The target is 2-oxo-4-hydroxy-4-carboxy-5-ureidoimidazoline decarboxylase from Verrucomicrobiota.

Target sequence: MISLSELNNLNTSAYVDALESLYEYSPWVVERSAASRPFTSIKSMQATLEGVIYAASDEEQLNLLVSHPDLAAKIEEISKLTDFSQSEQSRAGFASLPQDTLVAFRATLGAYREKFSHPFILCVSEHSAQEAIPILEARLQSSPKSERMACLAQVGRIGWHRLIQLVKS

Starting nanobody binder, numbered sequentially along the chain: QVQLVETGGGLVQAGGSLRLSCATSGFTFSAPLWGWYRQAPGKERELVASILLLGGTKYADSVKGRFTISRDNAKNTISLEMNSLKPDDTAVYYCNIEDLAKGGLTNWGQGTQVTVSS

Modelled complex:
Amino acid sequence: MISLSELNNLNTSAYVDALESLYEYSPWVVERSAASRPFTSIKSMQATLEGVIYAASDEEQLNLLVSHPDLAAKIEEISKLTDFSQSEQSRAGFASLPQDTLVAFRATLGAYREKFSHPFILCVSEHSAQEAIPILEARLQSSPKSERMACLAQVGRIGWHRLIQLVKS
Amino acid sequence: QVQLVETGGGLVQAGGSLRLSCATSGFTFSAPLWGWYRQAPGKERELVASILLLGGTKYADSVKGRFTISRDNAKNTISLEMNSLKPDDTAVYYCNIEDLAKGGLTNWGQGTQVTVSS
């Protein structure tokens, strides 16, 4: 972990490198936040990072969403697990779903990707598998504009959980 | 090509119940939205209830609490249980399926007449 004080005093290149894990292959989020230093709290730092994302161009936002891990691929990985106890500890809620439900959920994720041209984004740290089902179905019916905002909000939630693991106040 | 066959309509007194059924054949949608629609004389066709692959439902305000949509995946059927029927529910009822991934409804069937007498 790195302190907020240390982050505030790094040169920009070192600052970006320290935070490279926050946003999947989108270092521009962290890069653009550097000018807002010094941060007074982890919460204000998070608000700045989210602000960079919301102010970004449509193309930059889409690239951020496309680069995020695909939940469908994670679920397919779980459905192929035979008996690895360490592998079965990840996302135990999805592993406990009935097989027919998992098949339907993956199909619906595929339809989501076909409709919106990016993966379905959900912070799984904050939702059980049972909760993810109605969320996915509601979001599949969203307008493109509303869904973009929902996806960016979820990227923010994922980024928050990563930030509090990287940075101590 | 998708075929939709509606059954179960009829004449019933106000306050009565009916159960409609829709048999489907020949579709391969990845995200189907099954729907019941109705059309009263001189009015436009309106959505009454819908159900998603994972069980999410939606109802028109005029039928909430009285109608229940359900789906049987094994039989490729959807049903509409209609309770506490009112004269205003009189219409031809149709089912249809929307492909949420690509958009668009299938061809309309003949429908089934529901008549609610006062």

Every structure and binding outcome here comes from prediction, not measurement.

Trial 1 combines the binder substitutions L53V, G56S and L100Y. In CDR2, L53 rests against target A104 and the G56 backbone hydrogen-bonds to target E137; in CDR3, L100 meets target L140. Where these substitutions are made, predicted affinity slips. No reliable bound structure emerges, and the loss cannot be assigned to one change.

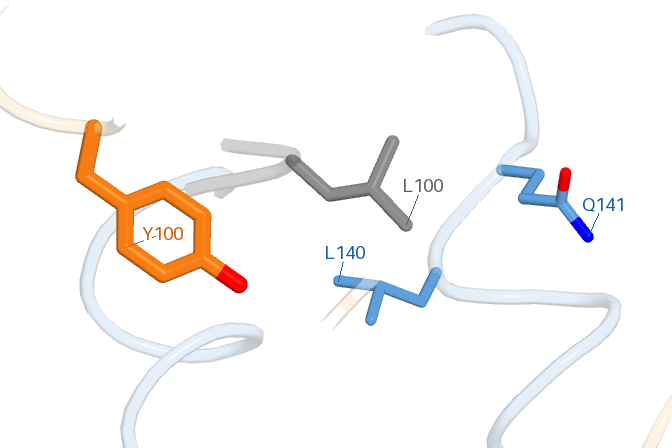
L100Y overlaid on the earlier pose, with the old side chain gray, the new one orange, and target L140 and Q141 blue. These views use one predicted model apiece and draw its polar contacts as dashes; the discussion ignores those that don't recur across predictions.

Trial 2 makes W34M, L52F, G56S and L105E in the starting design. Binder L52 and G56 both contact target E137, while W34 (CDR1) and L105 (CDR3) have no lasting target contact. This form is predicted to grip the target less tightly. Its placement is uncertain, so contacts cannot explain why.

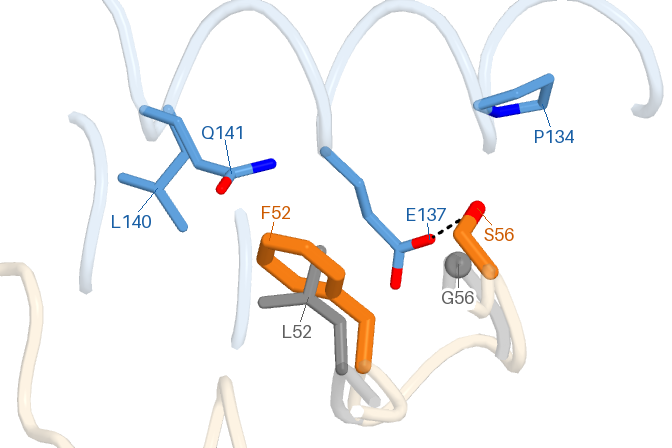
L52F and G56S beside target P134, E137, L140 and Q141.

Trial 3 tries W34M, G56L, K58N and L105G. Of the four original residues, only G56 holds the target steadily, through its backbone bond to E137. Here's the takeaway for this set: predicted binding deteriorates. The model settles on no clear arrangement, and the four effects cannot be separated.

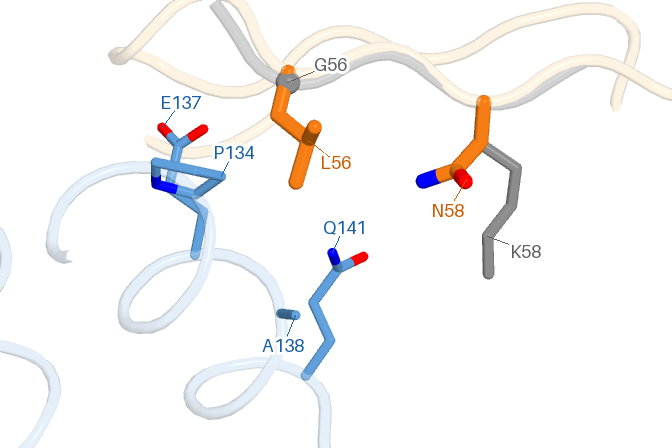
G56L and K58N overlaid on the earlier pose, with target P134, E137, A138 and Q141.

Trial 4 alters CDR2 with L52V, G55N and G56Y. All three original residues touch target E137, G55 only faintly. With these substitutions, computed affinity falls. No dependable complex results. Replacing two glycines may restrict the loop's shape, though the shorter side chain at 52 could also matter.

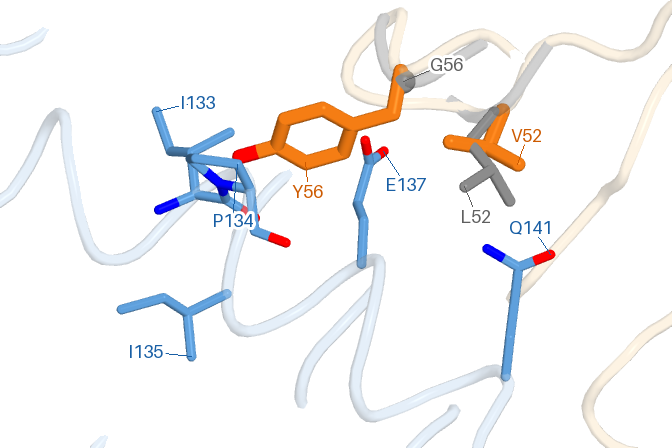
G56Y and L52V overlaid on the earlier pose, with target I133, P134, I135, E137 and Q141.

Trial 5 makes L100K alone, replacing the leucine that lies against target L140. The L100K form is expected to hold the target less tightly. It cannot be placed with confidence; a charged lysine is probably a poor partner for that nonpolar neighbor.

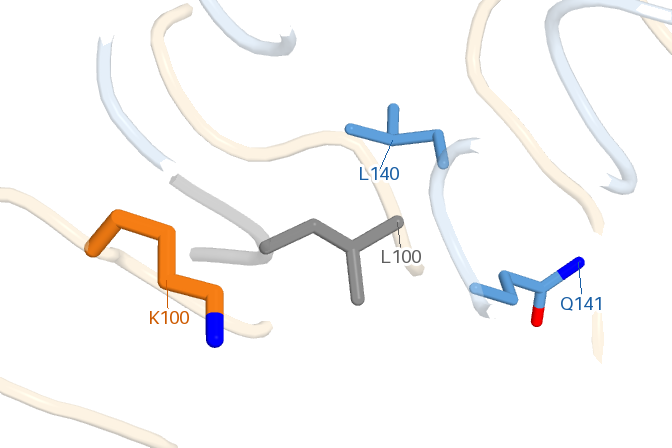
L100K overlaid on the earlier pose, near target L140 and Q141.

Trial 6 combines L52F, L53Y and L100A, at leucines that contact target E137, A104 and L140, respectively. The takeaway is that modelled binding deteriorates, so the starting sequence remains the best design so far. The bound geometry is unresolved. Extra bulk in CDR2 and lost nonpolar surface in CDR3 are both possible causes.

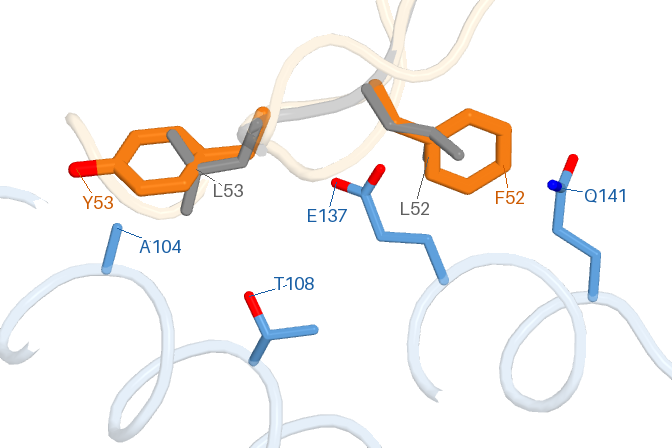
L52F and L53Y overlaid on the earlier pose, with target A104, T108, E137 and Q141.

Trial 7 makes G56S alone, at the glycine whose backbone bonds to target E137. Where G56S is made, predicted affinity climbs sharply, and the substitution is carried forward. Serine keeps the backbone bond, adds another hydrogen bond to E137 and nestles against it. The backbone of binder L53 also gains a bond to E137. A small hydroxyl side chain likely suits this carboxylate, which suggests that the losses in trials 1 and 2 came from the accompanying substitutions.

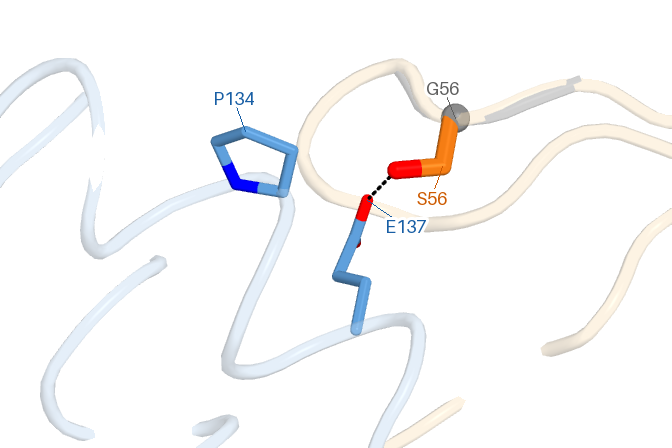
G56S beside target P134 and E137.

Trial 8 adds L100F to the new best design, replacing the leucine next to target L140. The L100F form is predicted to grip far less tightly. Phenylalanine still meets only L140, and binder K58 gains a hydrogen bond to target Q141. These contacts do not explain the loss.

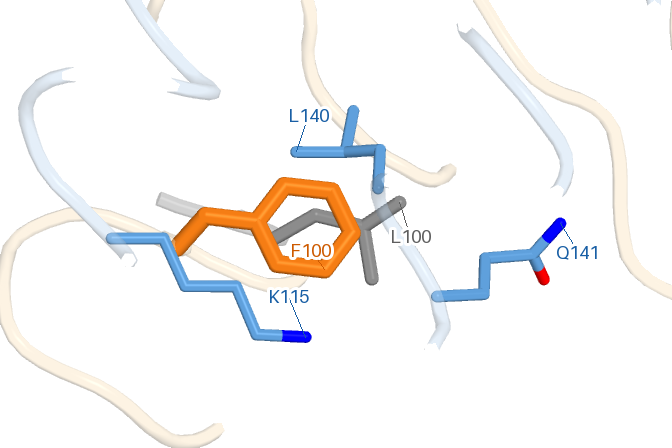
L100F with target K115, L140 and Q141.

Trial 9 makes K58L in CDR2, where the lysine just grazes target Q141. Here's the takeaway for K58L: computed binding deteriorates. Leucine makes no lasting target contact, and a polar side chain may be better suited to this edge of the interface.

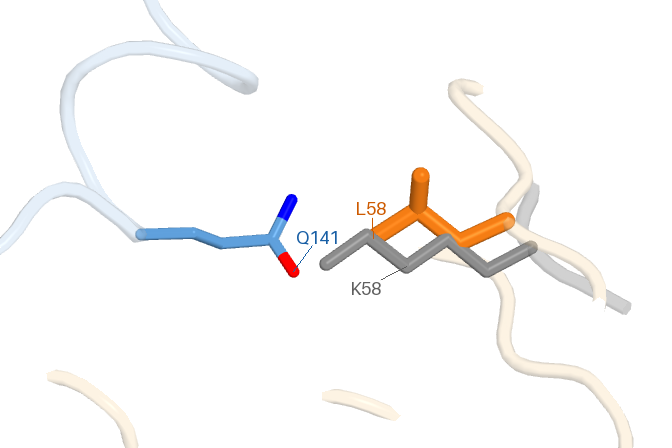
K58L near target Q141.

Trial 10 makes L54K. This CDR2 leucine sits among target A104, F105, T108, I133 and E137, and its backbone bonds to E137. Where L54K is made, predicted affinity drops steeply. No trustworthy pose remains, plausibly because burying a charge in this largely nonpolar pocket is costly.

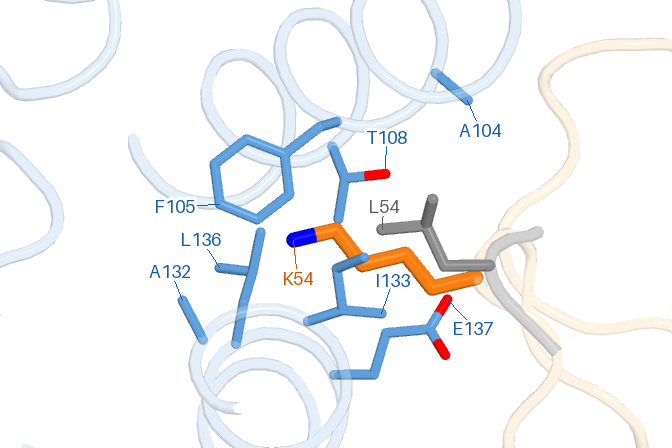
L54K overlaid on the earlier pose, with target A104, F105, T108, A132, I133, L136 and E137.

Trial 11 combines S30N, L54M, K58N and L105E. Binder L54 occupies that pocket, S30 in CDR1 brushes target A107, A111 and E114, K58 grazes target Q141, and L105 has no steady partner. This form is predicted to grip more tightly, and all four substitutions are kept. M54 retains all of leucine's contacts, N30 lightly touches target A107, T108 and A111, and N58 and E105 make no stable contact. Flexible, nonpolar methionine may fit the pocket better, but no single change can be credited.

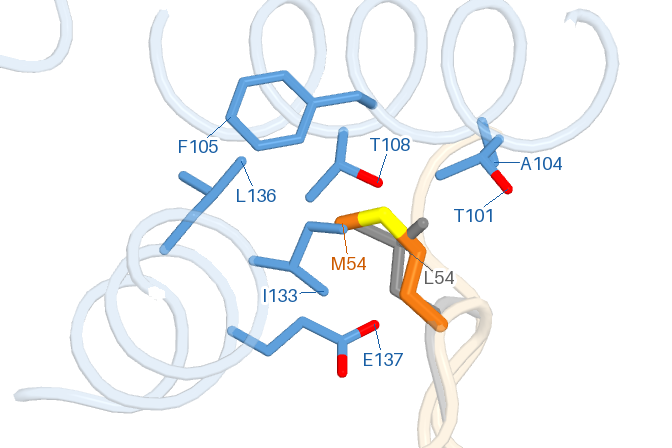
L54M among target T101, A104, F105, T108, I133, L136 and E137.

Trial 12 makes L53F, M54N and A101L. Binder L53 contacts target A104 and E137, M54 fills the pocket, and A101 in CDR3 lies against target A111 and E114. The takeaway for these three: predicted binding deteriorates greatly. The binder has no well-defined position. A short polar asparagine probably suits the pocket poorly, although either larger replacement could contribute.

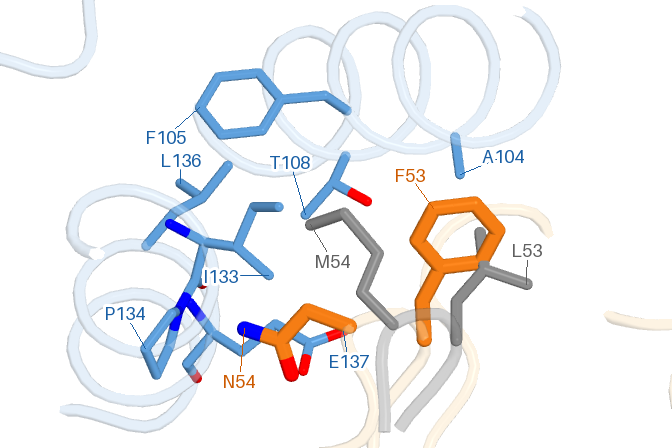
M54N and L53F overlaid on the earlier pose, with target A104, F105, T108, I133, P134, L136 and E137.

Trial 13 combines L33I, G55Q and L100F. Binder L33 in CDR1 skims target Q141, G55 skims target E137, and L100 rests on target L140. With these substitutions, modelled affinity climbs, and this becomes the best design so far.

F100 now spans target A111, E114, K115 and L140. Binder P32 gains contact with A111, while binder A101 loses A111 and E114, and binder K102 loses E114. Recall that L100F alone is strongly unfavorable in trial 8. The ring's wider reach apparently depends on other substitutions, made here or in trial 11.

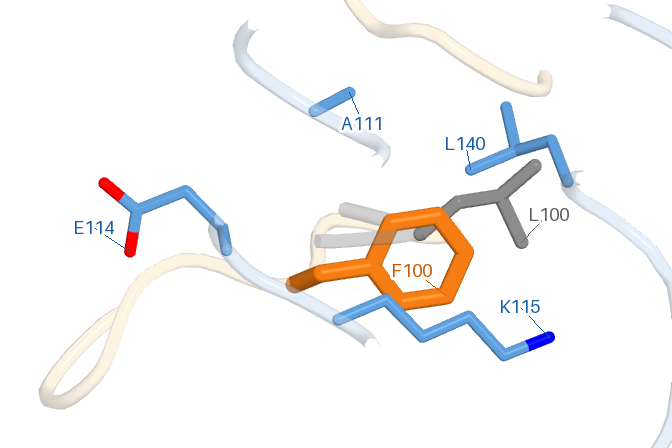
L100F with target A111, E114, K115 and L140, the old binder overlaid on the new pose.

Trial 14 makes L53F alone, at the leucine that touches target A104 and bonds through its backbone to target E137. The L53F form is expected to grip far less tightly. No convincing complex forms in the model. The ring may be too bulky here, disturbing the loop's hold on E137.

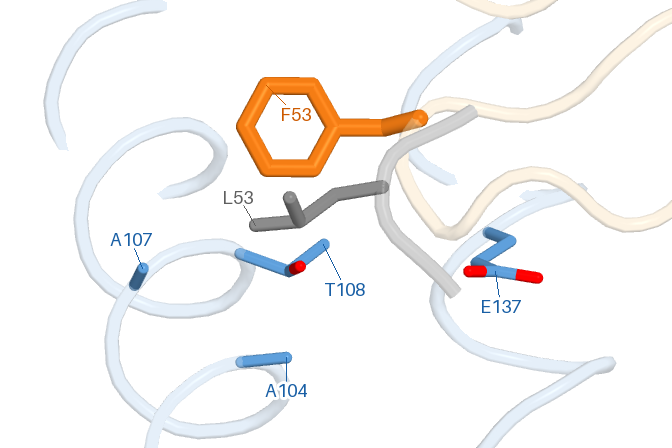
L53F with target A104, A107, T108 and E137.

Trial 15 makes L52N, at a leucine that now lies against target E137 and Q141. Here's the takeaway for L52N: computed binding deteriorates severely. The pose becomes uncertain. Leucine probably covers the carbon portions of these polar side chains, something asparagine does poorly.

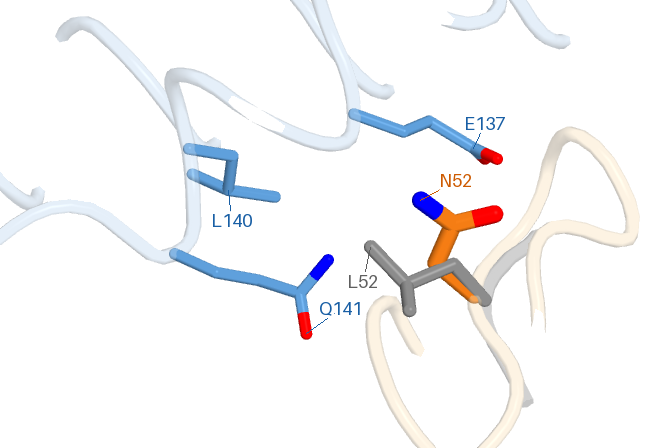
L52N overlaid on the earlier pose, with target E137, L140 and Q141.

Trial 16 makes L52K, replacing the same leucine beside target E137 and Q141. Where L52K is made, predicted affinity plunges. No reliable pose appears, despite the opposite charge nearby. Since designs with phenylalanine or valine here also lose ground, leucine's shape may matter along with its nonpolar character.

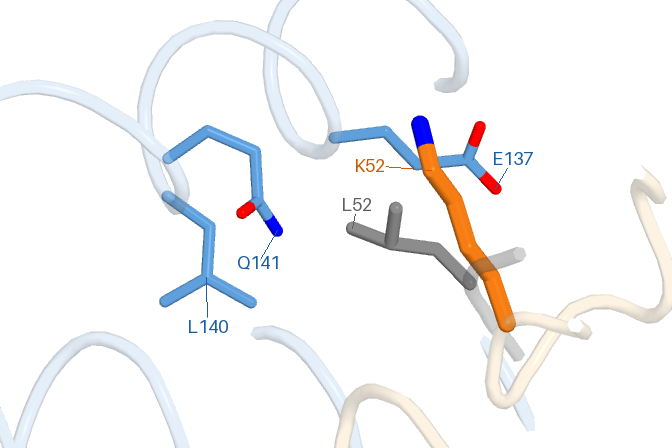
L52K with target E137, L140 and Q141.

Trial 17 restores four starting residues through I33L, M54L, N58K and F100L. Beforehand, I33 skims target Q141, M54 fills the pocket, N58 now hydrogen-bonds to Q141, and F100 covers target A111, E114, K115 and L140. This form is predicted to grip far less tightly. L33 and L54 keep the same contacts, but K58 only grazes Q141 and L100 reaches only L140. Binder P32 loses target A111, while binder A101 regains A111 and E114. The lost ring contacts and hydrogen bond may explain the drop, though neither is isolated.

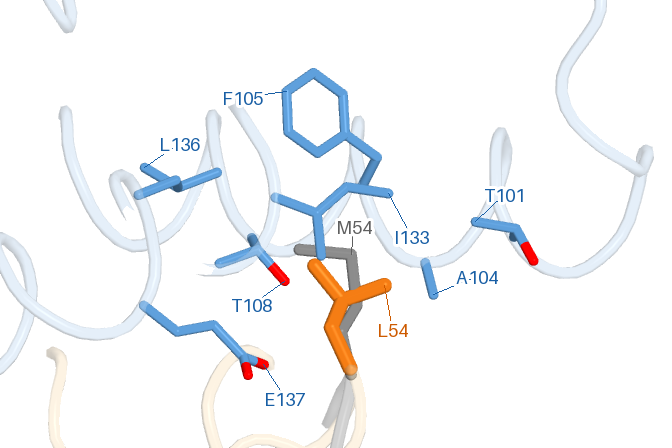
M54L among target T101, A104, F105, T108, I133, L136 and E137.

The best design overall comes from trial 13 and is predicted to bind far better than the start, with a confidently modelled interface. It carries S30N, L33I, L54M, G55Q, G56S, K58N, L100F and L105E.

Final sequence: QVQLVETGGGLVQAGGSLRLSCATSGFTFNAPIWGWYRQAPGKERELVASILLMQSTNYADSVKGRFTISRDNAKNTISLEMNSLKPDDTAVYYCNIEDFAKGGETNWGQGTQVTVSS

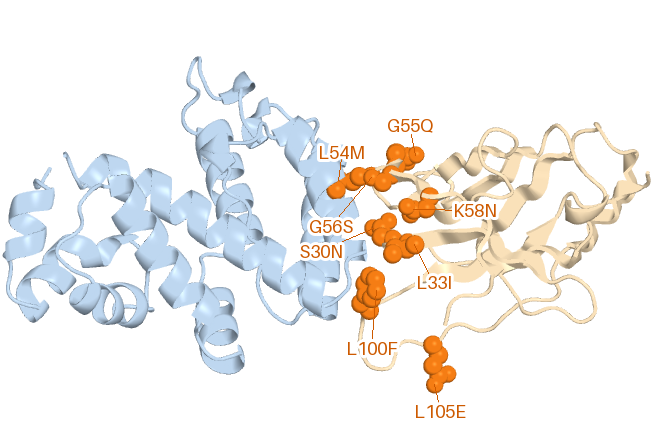
The whole final complex, with the target pale blue, the binder pale orange, and side chains that differ from the start as orange spheres.

The predictions favor a binder whose CDR2 gathers around E137 on the target's helical surface. Binder positions 53, 54 and 56 supply backbone hydrogen bonds, and a small serine at 56 adds a further bond, the only gain traced to a single substitution. They also favor leucines at 52 and 53, and a flexible nonpolar residue such as methionine at 54, facing target A104, F105, T108 and I133.

In the final combination, binder N58 offers an amide to target Q141, P32 meets target A111, and F100 covers target A111, E114, K115 and L140, although that ring is favored only alongside other substitutions. The predictions disfavor lysine at 52, 54 or 100, asparagine at 52, phenylalanine at 53 and leucine at 58.